# Fitting a nanobody to a Vibrio monooxygenase family protein

A surface that mixes aromatic rings, charged side chains and exposed backbone poses an awkward chemical problem: a binder has to cover the greasy parts without leaving polar groups stripped of water and unpaired. The target here, an antibiotic biosynthesis monooxygenase family protein from Vibrio, presented such a surface to a 114-residue nanobody. All structures and binding outcomes below were computed predictions, and none was measured in an experiment.

Target sequence: MFIAIYEFEVKAGRVEVFRHAWFEVTKYLHQYAGSLGSRLHDTQQPEVLLAYAQWPDEESWCTPKEIEDPNYHYYWRVMKDCLVASRTLHKLTTNTDYLQQQPFEN

Starting nanobody: QVQLQESGGGLVQAGGSLRLSCAASGSIDILDDMGWYRQAPGKQREFVAISAFPTIGYAGSVKGRFTISRDNAKNTVYLQMNSLEPEDTAVYYCNVDKDSEDYWGQGTQVTVSA

Here is the predicted structure of the unmutated complex.
Amino acid sequence: MFIAIYEFEVKAGRVEVFRHAWFEVTKYLHQYAGSLGSRLHDTQQPEVLLAYAQWPDEESWCTPKEIEDPNYHYYWRVMKDCLVASRTLHKLTTNTDYLQQQPFEN
Amino acid sequence: QVQLQESGGGLVQAGGSLRLSCAASGSIDILDDMGWYRQAPGKQREFVAISAFPTIGYAGSVKGRFTISRDNAKNTVYLQMNSLEPEDTAVYYCNVDKDSEDYWGQGTQVTVSA
């Protein structure tokens, strides 16, 4: 499993617009491009958000995709126009998944 | 600040091929869009192709004939142009959209003779 970690510095007053645009972008990438979805996180800085984006592998993340739906391109543009800066902080391969709702057993 | 350098333009007969390259200097992230535009004499600059995040897109007039590709390790975007027609004659410009700012190269001339 491949994880991309993004940091977004968003223009003041545009954070809620950015959140909605990111939701729409993630939705289209999940539906049409092989994404496994994302988590968008607040940070200690109100205009700085961190995204966890999940893909089957790095190849699936890197492979060019054509999404013909004009709504995807609209929301991509909205998202980008909200940004002061963006960066890919980490490219990760999941080694072991220890997330579970139940206590670990011996 | 991003500086862009196009190469690979030239004169070619109709039906021929050319490959354009654009190397970006400075800090480029995979989330930064890279693409190609063109301007024919007496016309407005028009969209040709874009690499945006994991997706790519084309103008209808070039789809099936042109292919955009991107080497993120080299911060370089390419445009493979096949089945060239005289109406493809234009100056081709590289574009980077980084953090709500557009950067443009100086352009490279493509001339397609009948």

Residues are numbered sequentially along each chain, not by an antibody scheme, and CDR1, CDR2 and CDR3 are the nanobody's binding loops. Each variant was made from and compared with the running best, initially the starting design. Mutations were carried forward only where stated.

## Leu31 to Gly

Glycine replaced Leu31 in CDR1, which had rested against the target's Tyr6 and Phe8 and hydrogen-bonded through its backbone to target Lys80. The predicted outcome was a large loss of affinity. The nanobody could no longer be placed reliably, perhaps because glycine left those rings uncovered and loosened the loop.

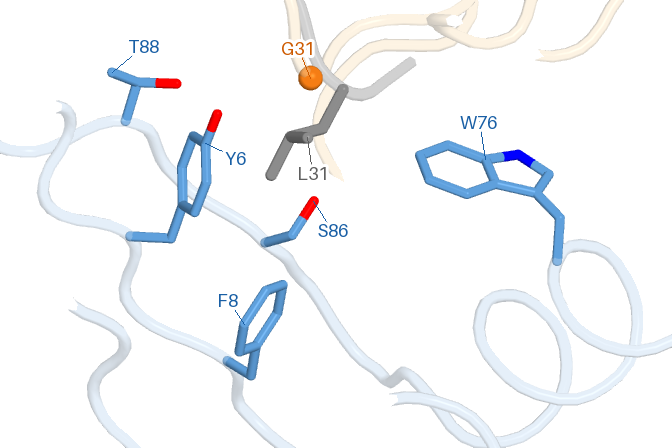
Leu31 to Gly, with the old side chain in gray, the new residue in orange, and target Tyr6, Phe8 and Trp76 in blue. These views use one predicted model apiece and draw its polar contacts as dashes; a bond that most other predictions lack is treated as absent in the text.

## Asp97 to Pro

Asp97 in CDR3, which formed a salt bridge with the target's Arg77, became proline. The mutation weakened predicted binding, and no dependable bound arrangement emerged. Loss of the charge pair was a plausible cause, although proline's ring may also have strained the backbone.

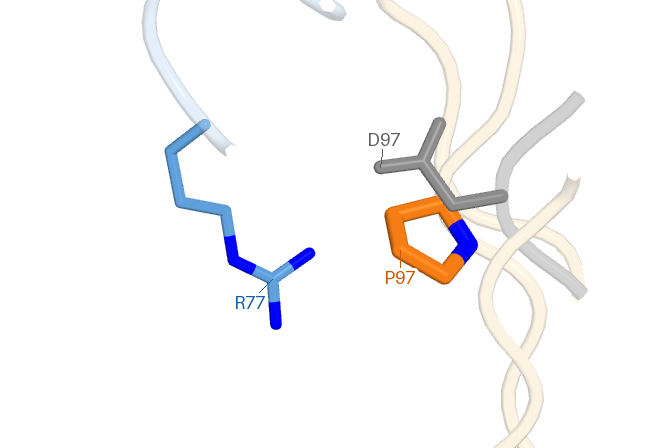
Asp97 to Pro, beside target Arg77.

## Asp29 to Glu

Asp29 in CDR1 lay against the target's Arg87 and Thr88, hydrogen-bonding to both the side chain and backbone of the threonine. Modeling suggested that, upon mutation to glutamate, the binder lost affinity. Its placement became uncertain. Since the charge was preserved, the extra methylene probably spoiled the spacing of those hydrogen bonds.

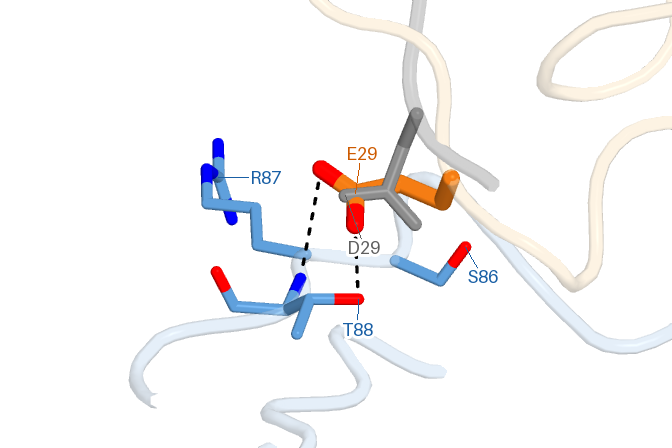
Asp29 to Glu, with target Ser86, Arg87 and Thr88.

## Asp99 to Ile

Asp99 in CDR3 touched the target's Val84 and Ala85 and hydrogen-bonded to the backbone of its Ser86. In the isoleucine variant, predicted recognition of the target was about the same, and the mutation was not kept. Ile99 lay along target residues Leu83 to Ser86 without that bond, and some polar contacts elsewhere disappeared. Added nonpolar contact may have offset these losses.

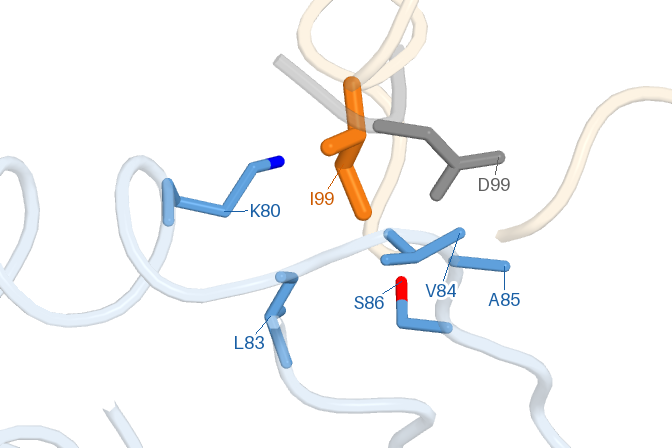
Asp99 to Ile, alongside target Leu83, Val84, Ala85 and Ser86.

## Leu31 to Phe

The binder's Leu31, seated against target Tyr6 and Phe8, was enlarged to phenylalanine. This rendered the binder more potent at binding in the prediction, and the variant became the running best.

Phe31 kept the leucine's contacts and also reached the target's Trp22, Trp76, Met79 and Ser86. In CDR2, Phe53 gained contact with target Trp55 and a backbone hydrogen bond to target Tyr72, while a few neighboring contacts lapsed. The broad ring probably filled an aromatic pocket that leucine had only partly occupied.

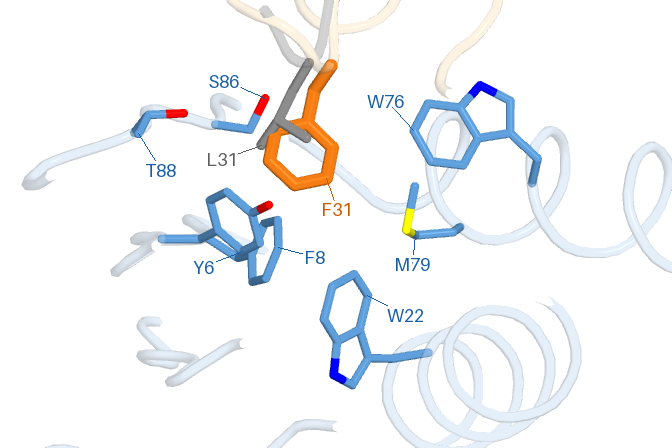
Leu31 to Phe, among target Tyr6, Phe8, Trp22, Trp76 and Met79.

## Phe53 to Val

Valine replaced the binder's Phe53, which had nestled among the target's Leu29, Trp55, Trp61 and Trp76. The predicted outcome was a large drop in affinity. Val53 touched only target Cys62, suggesting that a short, branched side chain could not span the space the ring had filled.

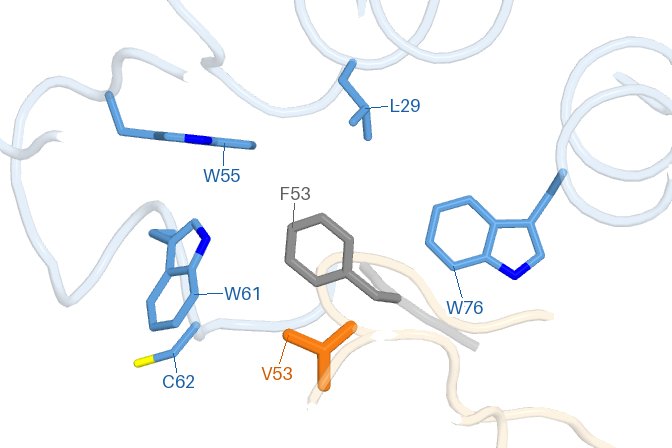
Phe53 to Val, with target Leu29, Trp55, Trp61, Cys62 and Trp76.

## Phe31 to Asn

The binder's Phe31, surrounded by target rings including Tyr6, Phe8 and Trp22, became asparagine. This greatly weakened predicted binding and left no trustworthy model of the complex. A small amide presumably filled the pocket poorly and was costly to remove from water.

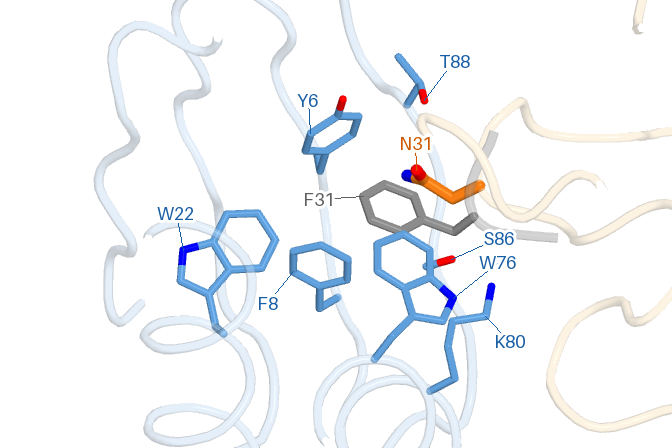
Phe31 to Asn, among target Tyr6, Phe8, Trp22 and Trp76.

## Ser100 to Leu

Ser100 in CDR3 hydrogen-bonded to the target's Lys11 and to the backbone of its Lys80 and Leu83. In the leucine variant, modeled recognition was far poorer, and the binding geometry was unresolved. Leucine probably crowded a polar spot while offering no hydroxyl to satisfy it.

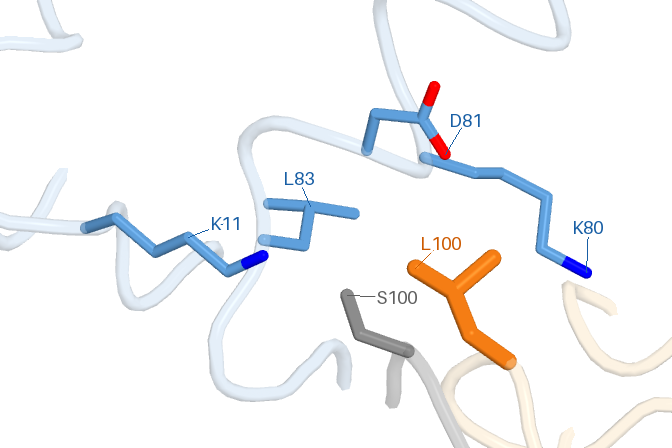
Ser100 to Leu, near target Lys11, Lys80 and Leu83.

## Ile30 to Leu

Ile30 in CDR1, which leaned on the target's Trp61, became its isomer leucine. The binder was predicted to be far less potent at binding than the running best. Leu30 still touched that tryptophan, but binder Asp29 lost a hydrogen bond to target Thr88, and binder Phe53 lost its links to target Trp55 and Tyr72. Moving the side chain's branch point may have unsettled both loops.

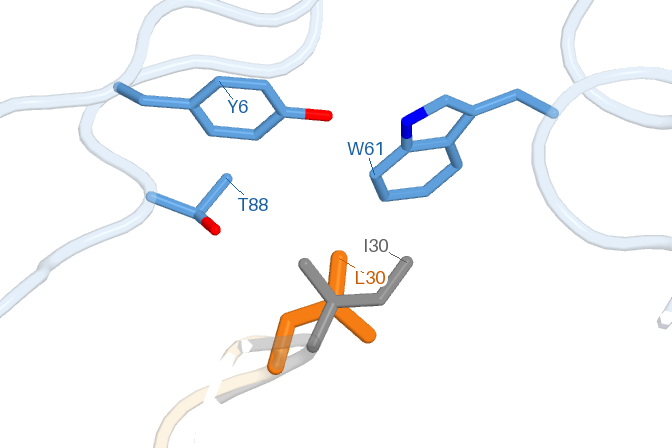
Ile30 to Leu, with target Tyr6, Trp61 and Thr88.

## Asp32 to Trp

Tryptophan replaced Asp32 in CDR1, which had only grazed the target's Lys80. The computed outcome was a large loss of affinity, with no reliable placement of the nanobody. So faint a contact did not explain this, though the bulky indole may have distorted the loop.

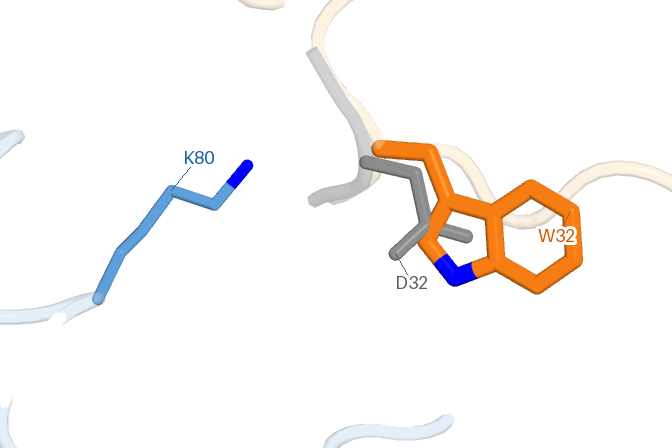
Asp32 to Trp, beside target Lys80.

## Asp97 to Gln

The binder's Asp97 paired with target Arg77 and made a backbone hydrogen bond to target Lys80. Mutation to glutamine weakened modeled binding. Gln97 merely brushed that lysine, which gained a salt bridge with binder Asp32. As with proline, losing the charge pair at position 97 was a likely cause.

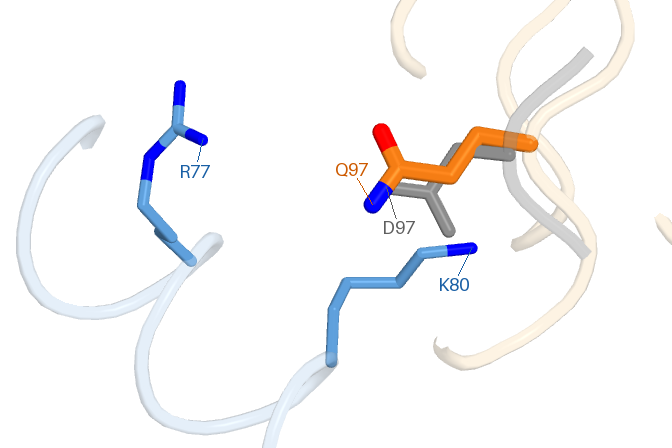
Asp97 to Gln, with target Arg77 and Lys80.

## Ile30 to Arg

Arginine took the place of the binder's Ile30, next to target Trp61. Modeling suggested that the binder lost affinity. Arg30 touched the tryptophan and added a hydrogen bond to its backbone, yet binder Phe53 again parted from target Trp55 and Tyr72. The new bond apparently did not repay the disturbance to CDR2.

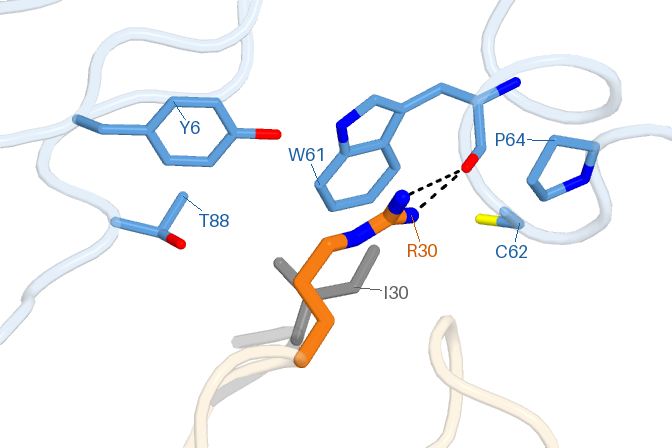
Ile30 to Arg, near target Tyr6, Trp61, Cys62 and Pro64.

## Pro54 to Gly and Gly57 to Glu

Two CDR2 residues changed together, Pro54 to Gly and Gly57 to Glu. The proline had touched the target's Leu29, Lys65, Ile67 and Tyr72, sharing a backbone hydrogen bond with that lysine, while Gly57 had no lasting contact. In this variant, predicted recognition was better, and both mutations entered the running best.

Gly54 bonded backbone to backbone with target Ile67, and Glu57 touched and hydrogen-bonded to target His73. Among other shifts, the binder's framework Asn72 bonded to the backbone of target Cys62. A more flexible loop, a new polar contact or both may have helped, but neither mutation was tested alone.

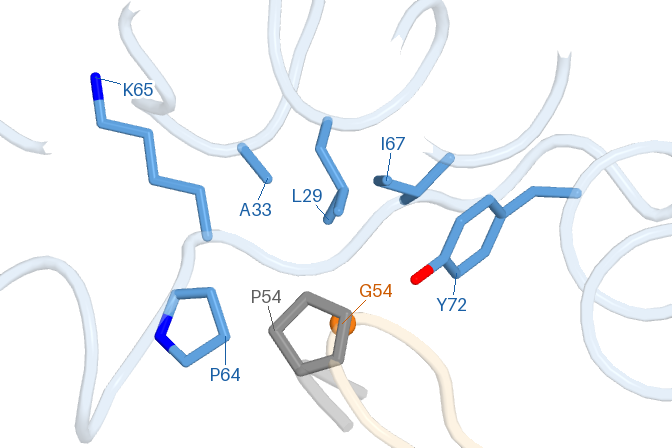
Pro54 to Gly, with target Leu29, Lys65, Ile67 and Tyr72.

## Phe53 to Tyr

The binder's Phe53, now enclosed by target Leu29, Trp55, Trp61, Pro64 and Trp76, became tyrosine. This was predicted to make the nanobody a more potent binder, and the mutation was carried forward. Tyr53 preserved those contacts and added a hydrogen bond to the backbone of target Trp61. Its hydroxyl probably satisfied a polar group at the pocket's edge without displacing the ring.

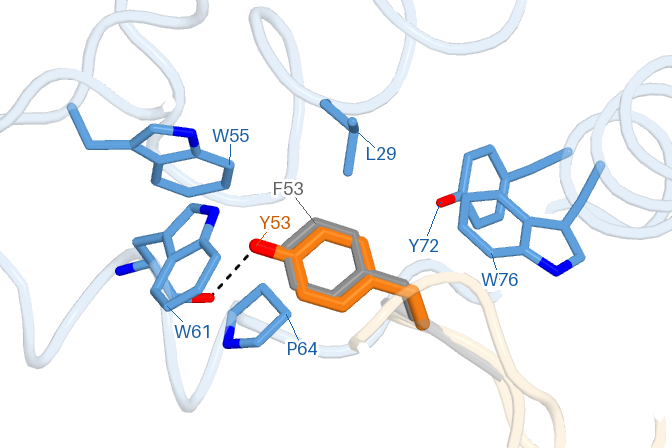
Phe53 to Tyr, among target Leu29, Trp55, Trp61, Pro64 and Trp76.

## Asp33 to Ser

Serine replaced Asp33 in CDR1, which had hydrogen-bonded to the target's Trp76, formed a salt bridge with its Arg77 and touched its Lys80. The predicted outcome was a loss of affinity. Ser33 held no persistent contact, likely because it lacked both the reach and the charge to engage this basic patch.

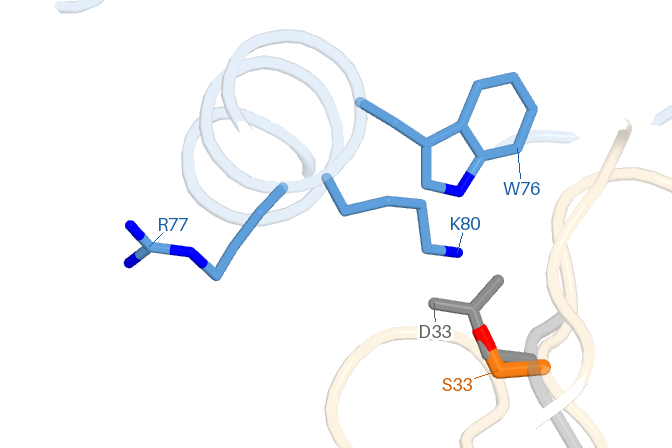
Asp33 to Ser, with target Trp76, Arg77 and Lys80.

## Tyr53 to Val

The binder's Tyr53, lodged among target Trp55, Trp61 and Trp76, was cut down to valine. This sharply weakened predicted binding. Val53 retained only the contact with target Trp76 and the backbone hydrogen bond to target Tyr72. As before, valine seemed too small for the pocket.

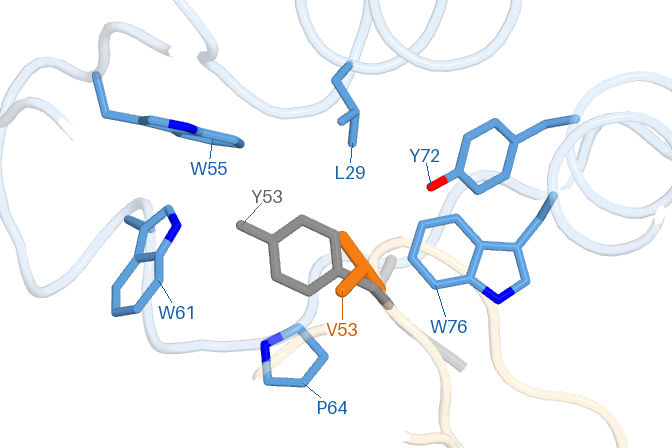
Tyr53 to Val, with target Trp55, Trp61, Tyr72 and Trp76.

## Ile56 to Ala

Ile56 in CDR2 by now only skimmed the target's Glu66. Modeling suggested that, upon mutation to alanine, the binder gained affinity, making this variant the running best. Ala56 was just as marginal a contact, but its neighbor Thr55 gained a hydrogen bond to the backbone of target Ile67. Trimming the side chain may have let the loop settle.

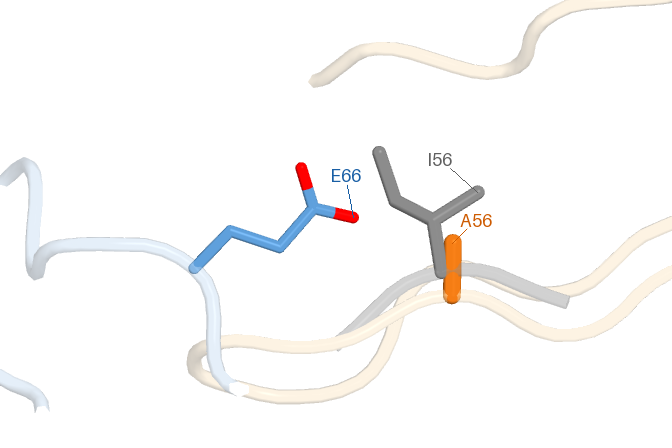
Ile56 to Ala, beside target Glu66.

## Asp29 to Arg

The binder's Asp29 still touched target Arg87 and hydrogen-bonded to target Thr88. In the arginine variant, computed recognition was much poorer. Arg29 touched the threonine without bonding to it. Like glutamate, it was probably too long, and its positive charge may also have been repelled by the target's arginine.

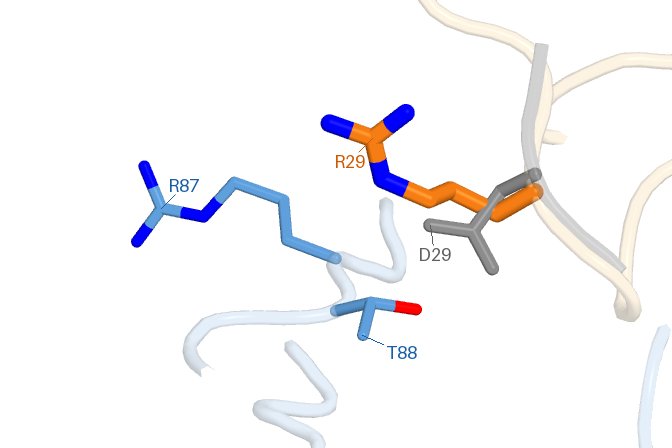
Asp29 to Arg, with target Arg87 and Thr88.

## Ile30 to Tyr and Phe31 to Thr

In CDR1, tyrosine replaced Ile30, which touched target Tyr6 and Trp61, and threonine replaced Phe31 in its aromatic pocket. Together they were predicted to render the binder far less potent at binding than the running best. Tyr30 touched target Trp61 and Cys62, while Thr31 kept only target Trp76 and the backbone bond to target Lys80. Emptying the pocket was a plausible cause, but the two effects could not be separated.

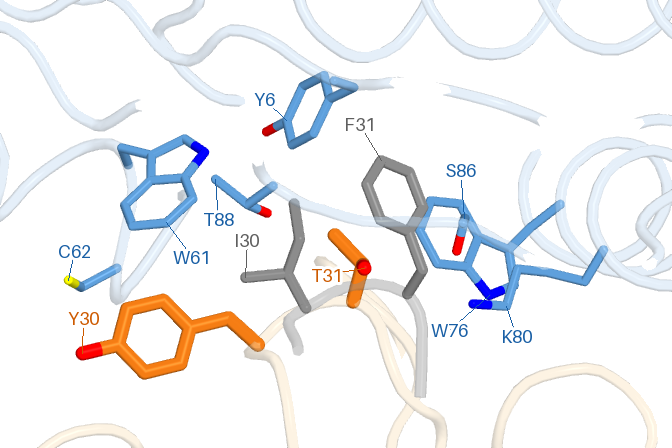
Ile30 to Tyr and Phe31 to Thr, with target Tyr6, Trp61, Cys62, Trp76 and Lys80.

## The final design

The best design carried Leu31 to Phe, Phe53 to Tyr, Pro54 to Gly, Ile56 to Ala and Gly57 to Glu. Its predicted binding was far better than the starting nanobody's, and its interface was modeled with confidence.

Final nanobody: QVQLQESGGGLVQAGGSLRLSCAASGSIDIFDDMGWYRQAPGKQREFVAISAYGTAEYAGSVKGRFTISRDNAKNTVYLQMNSLEPEDTAVYYCNVDKDSEDYWGQGTQVTVSA

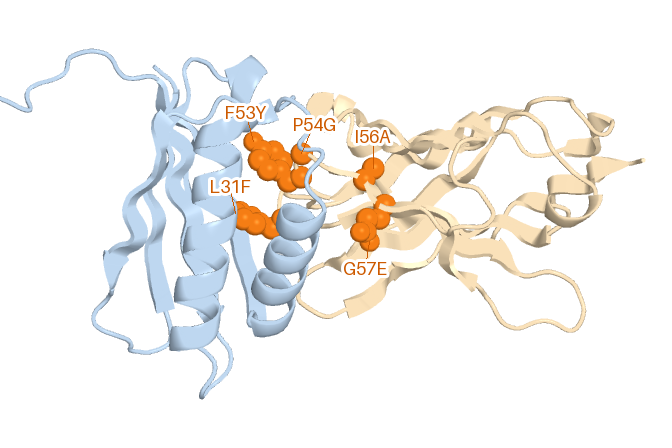
The final complex, with the target in pale blue, the binder in pale orange and the mutated side chains as orange spheres.

## What this target wants from a binder

The predictions favored aromatic anchors at binder positions 31 and 53: phenylalanine against target Tyr6, Phe8 and Trp22, and tyrosine among target Trp55, Trp61 and Trp76. They also favored isoleucine at binder position 30, where even its isomer disturbed other contacts.

Around these anchors, they favored short polar side chains on the binder: Asp29 for target Thr88, Ser100 for the backbone of target Leu83, and Asp33 and Asp97 near target Arg77 and Lys80, although in the final model that arginine paired with binder Glu57. In CDR2, they preferred Gly54 and Glu57 as a pair, along with a small Ala56. Binder position 99 accepted either aspartate or isoleucine.

The predictions argued against shrinking either anchor, lengthening the binder's Asp29, neutralizing its Asp33 or Asp97, and placing bulky nonpolar side chains at its positions 32 and 100.